The starting design is a 90-residue minibinder modelled against a sigma-70 family RNA polymerase sigma factor from the PVC group of bacteria.

Target sequence: MAADSPNSDAPPPLSTERQEGFVRLLNEAHGLLLRYVMSLLGNRHDAEDVLQRSSVVMWRRFATFEPGTDFIAWATTVAFYEVRNFQRVTGRCQLKFDDELMHMLAAERVDLVRQWSRRTEALELCVEKLDRASRTLVEAVYTEGMPAHEVARQQGCAPKTIYNKLNFIRRALAECVQRRLAETTP

Starting binder: MPVVVEVEESERVGLSPEQLEESFDNFEFELVRESEDGEEYRVYLPGMRVRIVLPRRLLRRLSSPEEVRALLRYILYNVRYQIHAGRLTQ

A model of the two together, with the target as the first chain:
């Protein structure tokens, strides 16, 4: 067999800062990526295996990820291909969707996450702009899951007072979110 | 046409995002409207109803009714924070 010349197409090594950035981005995305893979496989063990394999591929290809773009969109694309490879190799397909539907779902997933992530990010910023009392009330009810009547008891007021405050806050948040989305629409 | 997700009705009951996500593995749903463009489903989650519209282009690829639940579950998992946000801004 004739000796092949070394291939110089290998991507350049990542800087230390880039490598540390990858680890941070991957750790931050881990939960979302696991849930994404689980939605396609329906089995936690397989999903963890595929995500681990995907992480290796993401590492090898991180030099091709354009800084400043959406890491989640890029990472879910890598994970999608690893899911398809797993399904092809093992013959296990939980959803039994044809190939075209799987392709459409991958594209739909990117659009859904991007569009709704913008709305969720806008909401987080709008919640931060609330006065302290309003923010505390929203967090107690919606982040901690405290019933509104319990909040009313703790504050020494009627439950209707809490419901009225929540209604006002929700309208203010809706207006703030819509304004922010209009400002960032291309 | 795109997939549409909208919180249709929500009680003023606090649920953390973790409590909401627990409901995505076992939910009731019904077809409420059908058209040439797609099908509208009502999904019942604790303390709320979520309207999900599936475009016909996706539905044409399904081979069985079980696949509708799989599509709805896929969407719920991928937009769970948006459903939570819809509760706050409804």
């Amino acid at each position: 067999m004739a000796a092949d010349s070394p291939n110089s197409d290998a991507p350049p090594p990542l800087s230390t800062e880039r490598q540390e950035g990858f680890v941070r981005l991957l750790n931050e995305a881990h939960g979302l990526l696991l849930r994404y893979v689980m939605s396609l496989l329906g089995n936690r063990h397989d999903a963890e295996d595929v995500l681990q394999r995907s992480s290796v591929v993401m590492w090898r290809r991180f030099a091709t990820f354009e800084p400043g773009t959406d890491f989640i969109a890029w990472a879910t694309t890598v994970a999608f291909y690893e899911v398809r490879n797993f399904q092809r190799v093992t013959g296990r397909c939980q959803l039994k969707f044809d190939d075209e539907l799987m392709h459409m779902l991958a594209a739909e997933r990117v659009d859904l996450v991007r569009q709704w992530s913008r709305r969720t990010e806008a909401l987080e910023l709008c919640v931060e702009k609330l006065d302290r009392a309003s923010r505390t009330l929203v967090e107690a009810v919606y982040t901690e899951g405290m019933p509104a009547h319990e909040v009313a008891r703790q504050q020494g007021c009627a439950p209707k007072t809490i419901y009225n405050k929540l209604n006002f806050i929700r309208r203010a948040l809706a207006e703030c979110v819509q304004r922010r989305l209009a400002e960032t629409t291309p | 046409m795109p997939v549409v997700v909208e919180v249709e009705e929500s009680e003023r009951v606090g649920l953390s995002p973790e409590q909401l996500e627990e409901s995505f593995d076992n939910f009731e749903f019904e077809l409420v409207r059908e058209s040439e463009d797609g099908e509208e489903y009502r999904v019942y989650l604790p303390g709320m109803r979520v309207r999900i519209v599936l475009p016909r282009r996706l539905l044409r690829r399904l081979s069985s009714p079980e696949e509708v639940r799989a599509l709805l579950r896929y969407i719920l998992y991928n937009v769970r924070y948006q459903i939570h946000a819809g509760r706050l801004t409804q």

The binder sits mainly on its second and third helices. In helix 2, Leu58 rests against target Leu101 and Met104, while Arg57 and Arg61 form salt bridges with target Glu108 and Asp98, respectively. Helix 3 runs from target Phe97, past Leu105 and Trp116, to Tyr142. All structures and outcomes here are computed rather than measured, so real binding may differ. Each trial mutates the best design so far, called the parent.

Trial 1 pairs Arg61→Tyr with Arg73→Trp. With these mutations, the binder is predicted to bind less tightly. Besides its salt bridge, Arg61 lies against target Glu100 and Leu101, whereas Arg73 has no steady partner. Both positive charges give way to bulky rings, but the variant cannot be placed reliably, and neither mutation can be singled out.

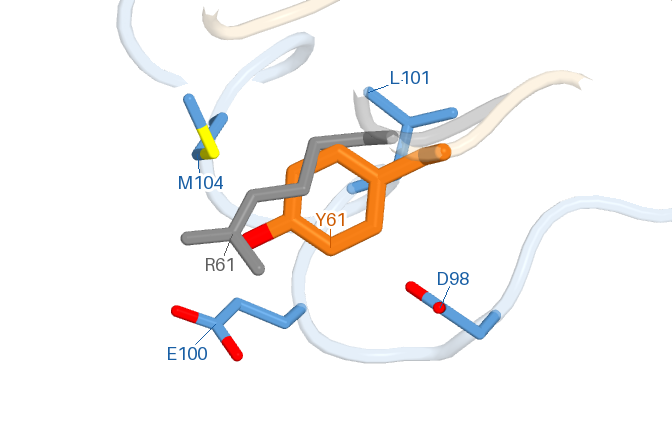
Arg61→Tyr, with the old side chain gray, the new one orange, and target Asp98, Glu100, Leu101 and Met104 blue. Each close-up shows one of several predicted models, with close polar atoms joined by dashes; only those that persist from model to model count as bonds in the text.

In trial 2, Gly14→Tyr seems unfavorable to predicted binding. This loop glycine only grazes target Val141, Gly145 and Met146. The loop may need glycine's small size or backbone freedom, though the variant's position is too uncertain to confirm that.

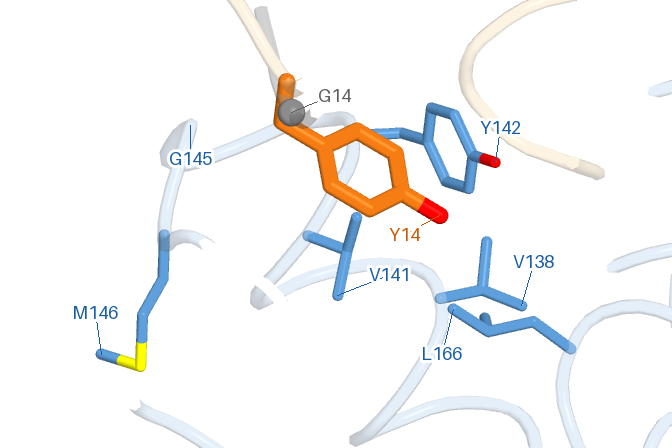
Gly14→Tyr laid onto the parent's pose, near target Val141, Gly145 and Met146.

If you make Arg73→His and Tyr77→Arg, as in trial 3, predicted binding goes down. Binder Tyr77 brushes target Arg35, so an arginine there might be repelled. That remains a guess, since two residues change and no dependable pose emerges.

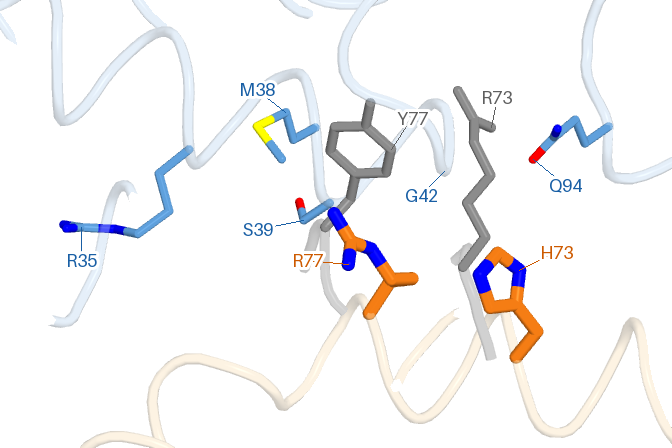
Tyr77→Arg and Arg73→His near target Arg35, Met38 and Ser39.

Trial 4 carries Arg57→Lys and underperforms the parent in modelled binding. Arg57 lies along target Met104 and pairs with target Glu108. Lysine keeps the charge, so arginine's reach or broad hydrogen-bonding tip may matter, although the lysine's contacts are unresolved. The starting design is still the parent.

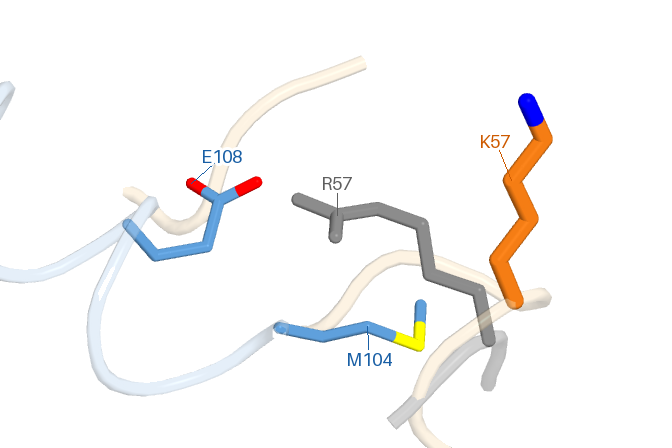
Arg57→Lys beside target Met104 and Glu108.

The Arg12→Pro, Val79→Ala variant of trial 5 is expected to bind far more strongly. Arg12 touches target Tyr163 and hydrogen-bonds to target Asn167; proline gives up that bond and sits against target Tyr163 and Leu166. Val79 presses on target Leu112 and Trp116, while alanine only skims the tryptophan. Binder Leu58 also gains contact with target Glu108. Proline may stiffen its loop against a hydrophobic patch, and alanine may let helix 3 settle, but their shares are unknown. This variant becomes the parent.

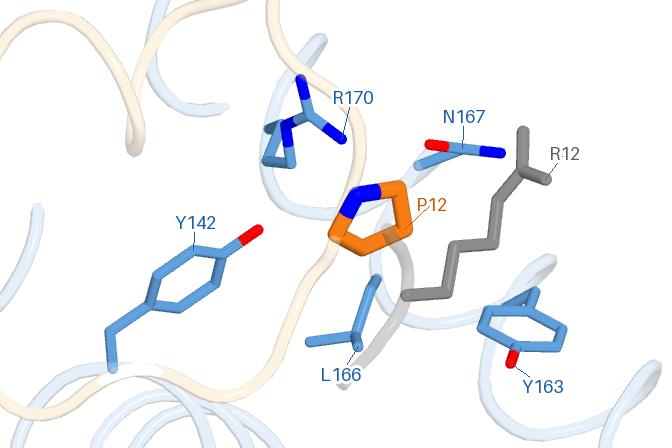
Arg12→Pro among target Tyr163, Leu166, Asn167 and Arg170.

With Val3→Ile, Val7→Leu and Ser16→Tyr in trial 6, the modelled binder appears to bind far less tightly. Ser16 lightly touches the target from Tyr142 to Gly145, whereas tyrosine reaches target Val141, Ala148 and Tyr163. The binder shifts, its Pro12 leaves target Tyr163 and Leu166, and its Ser10 loses a backbone hydrogen bond to target Arg170. Position 3 keeps target Glu108 but loses Leu112, and position 7 stays without a partner. Perhaps the new ring displaces Pro12, as a new contact can cost existing ones.

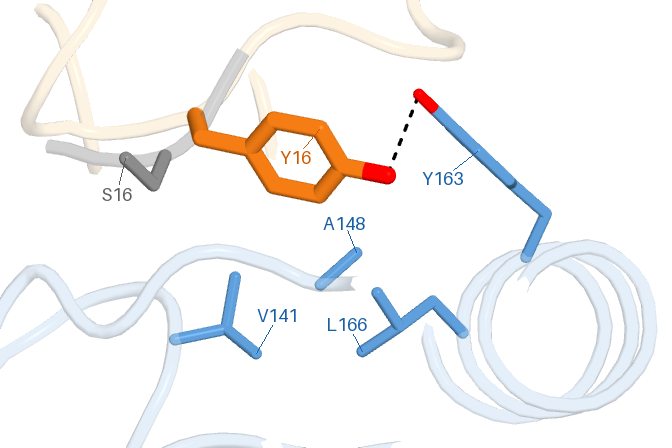
Ser16→Tyr near target Val141, Ala148 and Tyr163, with the parent laid onto the new pose.

In trial 7, the combination of Arg61→His, Arg80→His and Tyr81→Asp seems favorable to predicted binding. His61 replaces the salt bridge to target Asp98 with a hydrogen bond and keeps its other neighbors. In the parent, Arg80 and Tyr81 make no lasting contact; now His80 leans on target Arg35 and Asp81 forms a salt bridge with it. Binder Glu21 also pairs with target Arg44, and binder Arg73 bonds to the backbone of target Met38. A less positive surface plausibly suits these target arginines. All three mutations are carried forward.

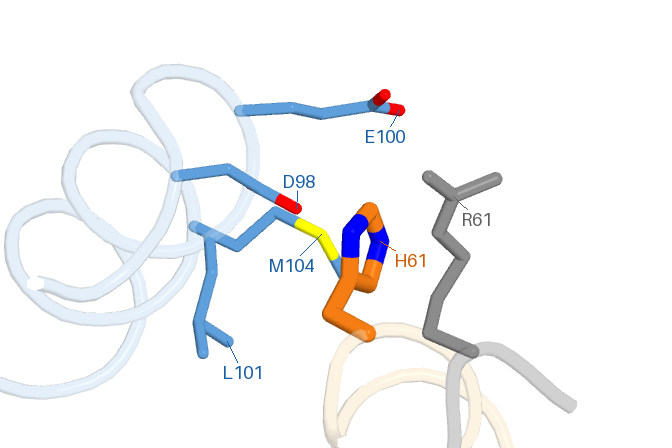
Arg61→His beside target Asp98, Glu100, Leu101 and Met104.

If you make Leu15→Lys, Glu67→Gly and Asp81→Asn, as in trial 8, computed binding stays about level. Asn81 holds target Arg35 by a hydrogen bond, suggesting that the salt bridge is dispensable. Position 15 loses its backbone bond to target Val141, and position 67 remains marginal beside target Phe97. Binder Val3 regains target Glu108, while Val5 and Leu71 slip off target Trp116 and Phe97. The parent is retained.

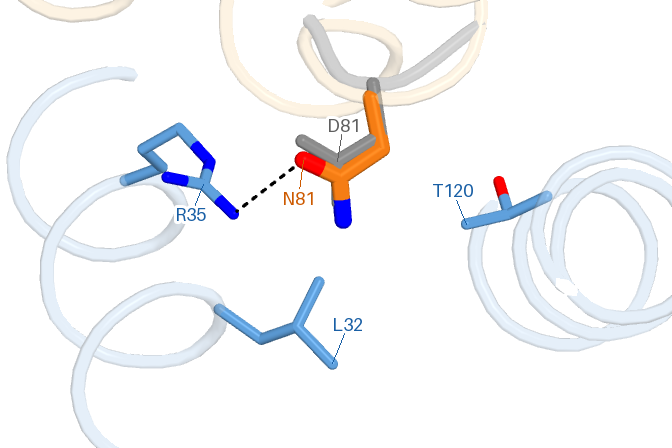
Asp81→Asn near target Leu32, Arg35 and Thr120.

Trial 9 carries Leu58→Met and Asp81→Gly and roughly matches the parent in predicted binding. Methionine keeps leucine's contacts with target Leu101, Met104 and Leu105 and adds Glu108. Gly81 trades the salt bridge for a backbone hydrogen bond to target Thr120. Gains and losses may cancel, and neither mutation is kept.

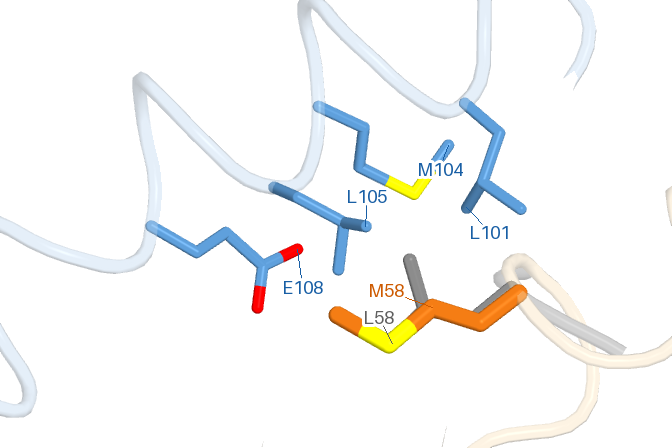
Leu58→Met against target Leu101, Met104, Leu105 and Glu108.

The His61→Leu variant of trial 10 is expected to bind about as strongly as the parent. Leucine cannot hydrogen-bond to target Asp98 but still covers target Glu100, Leu101 and Met104, so a polar link looks optional here. His61 stays.

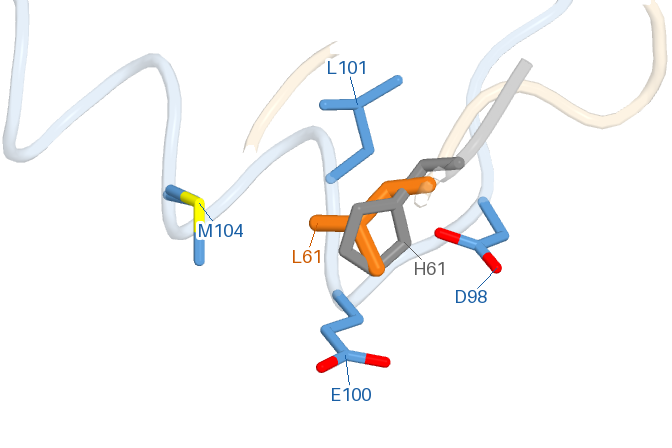
His61→Leu with target Asp98, Glu100, Leu101 and Met104.

With Leu88→Phe in trial 11, the modelled binder appears to bind about as tightly. Leucine touches target Leu123 and Tyr142, and the larger ring also reaches target Val138 and Leu173. However, binder Arg87 loses its hydrogen bond to the backbone of target Tyr142, possibly offsetting the extra packing. The parent is unchanged.

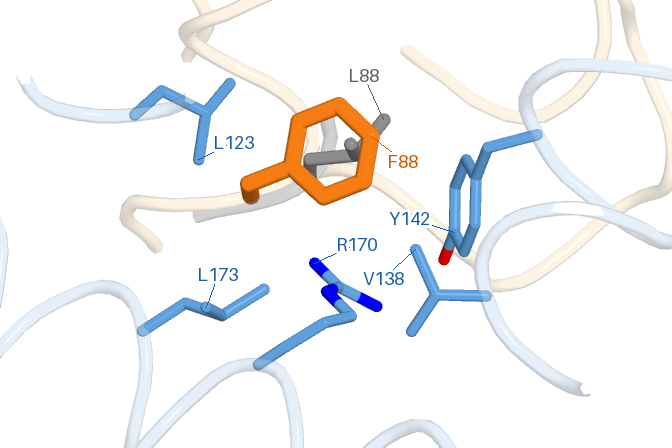
Leu88→Phe among target Leu123, Val138, Tyr142 and Leu173.

In trial 12, Ile75→Tyr seems favorable to predicted binding. Isoleucine has no consistent partner, whereas tyrosine extends from helix 3 to lie against target Leu105 and Glu108 and hydrogen-bond to the glutamate. A ring tipped with a hydroxyl likely suits this partly greasy, partly acidic site. This single mutation joins the parent.

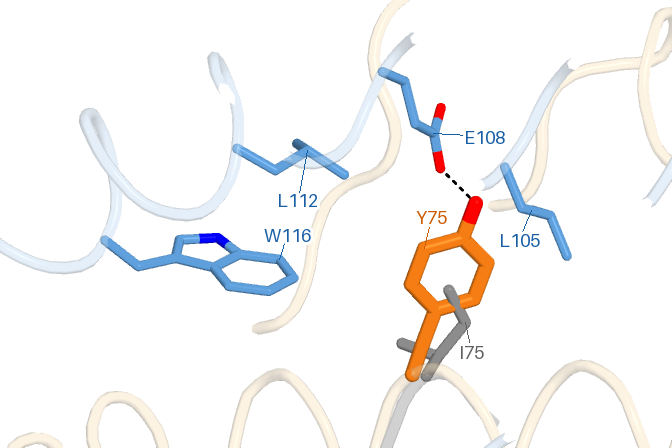
Ile75→Tyr near target Leu105, Glu108, Leu112 and Trp116.

If you make Leu15→Arg and His80→Gln, as in trial 13, predicted binding essentially stays put. Position 15 keeps its bond to target Val141, which runs between backbones and needs no side-chain atoms. Glutamine rests on target Arg35 as histidine does. Both roles appear preserved, and the parent stands.

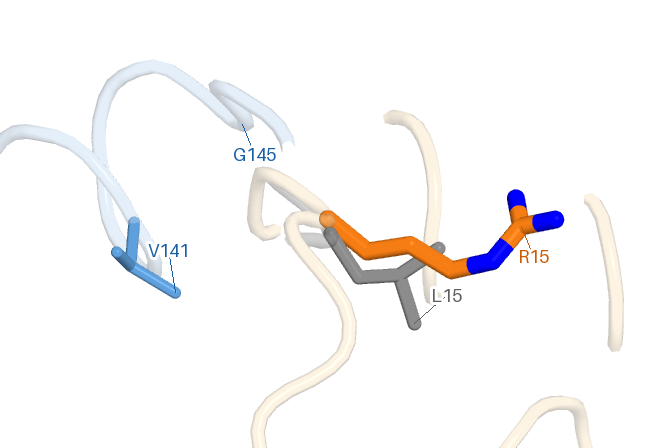
Leu15→Arg beside target Val141 and Gly145.

Trial 14 carries Val3→Tyr and Tyr74→Ser and falls far short of the parent in computed binding. Tyr74 nestles among target Ser39, Leu40, Phe97 and Leu105. Serine hydrogen-bonds to target Ser39 and Arg109 but loses both leucines. Position 3 goes from grazing target Glu108 to lying on target Gln115, Trp116 and Arg119, and binder Arg57 loses its salt bridge. The new contacts probably cannot replace the ring's hydrophobic packing, though Tyr3 may share the blame. Both mutations are dropped.

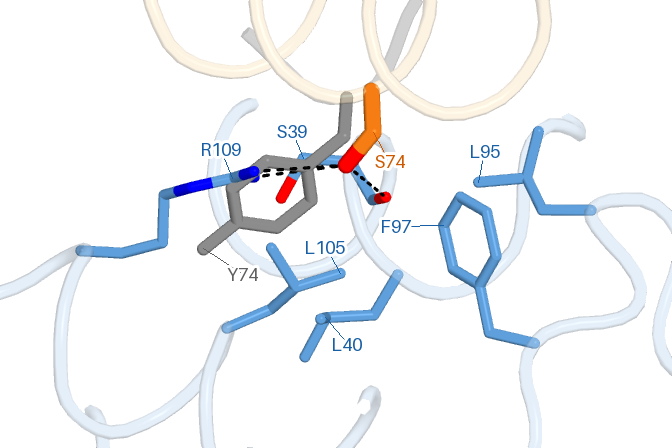
Tyr74→Ser among target Ser39, Leu40, Phe97, Leu105 and Arg109.

The Arg57→Val, Tyr74→Lys variant of trial 15 is predicted to bind far less strongly. Valine forfeits the salt bridge to target Glu108 and hardly reaches target Met104. Lysine touches target Ser39 and Leu95 and bonds to the backbone of target Leu40, but abandons target Phe97 and Leu105. Either loss could explain the result, and the parent is kept.

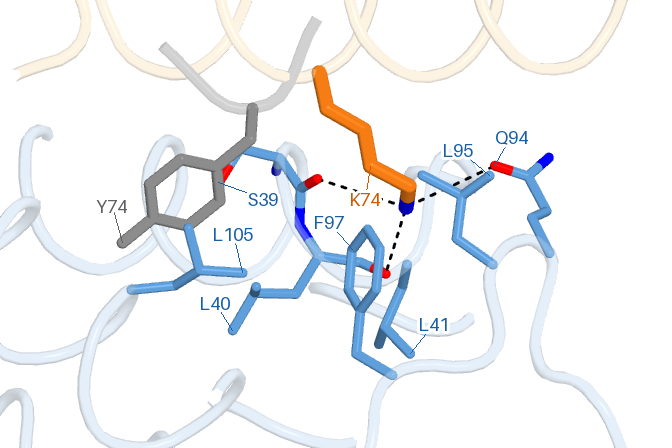
Tyr74→Lys among target Ser39, Leu40, Leu95, Phe97 and Leu105.

The best design is therefore that of trial 12, predicted to bind far better than the start and with a confidently modelled interface. It carries Arg12→Pro, Arg61→His, Ile75→Tyr, Val79→Ala, Arg80→His and Tyr81→Asp.

Final binder: MPVVVEVEESEPVGLSPEQLEESFDNFEFELVRESEDGEEYRVYLPGMRVRIVLPRRLLRHLSSPEEVRALLRYYLYNAHDQIHAGRLTQ

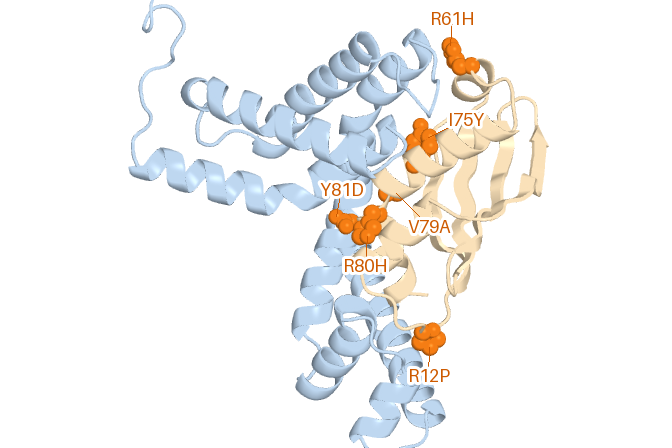
The final complex, with the target pale blue, the binder pale orange, and side chains that differ from the start as orange spheres.

For this target, the predictions favor aromatic packing along helix 3: Tyr74 against target Leu40, Phe97 and Leu105, and Tyr75 reaching target Leu105 and Glu108. They also favor arginine at binder position 57, paired with that glutamate. With evidence only from combined mutations, they favor proline at 12 against target Tyr163 and Leu166, a small residue at 79 beside target Trp116, and neutral or acidic residues at 80 and 81 near target Arg35.

Other contact positions are more forgiving: binder 58 accepts leucine or methionine, 61 histidine or leucine, and 88 leucine or phenylalanine. The predictions argue against shortening Arg57, putting a small or charged residue at 74, or adding a bulky ring to the binder's loop at 14 and possibly 16.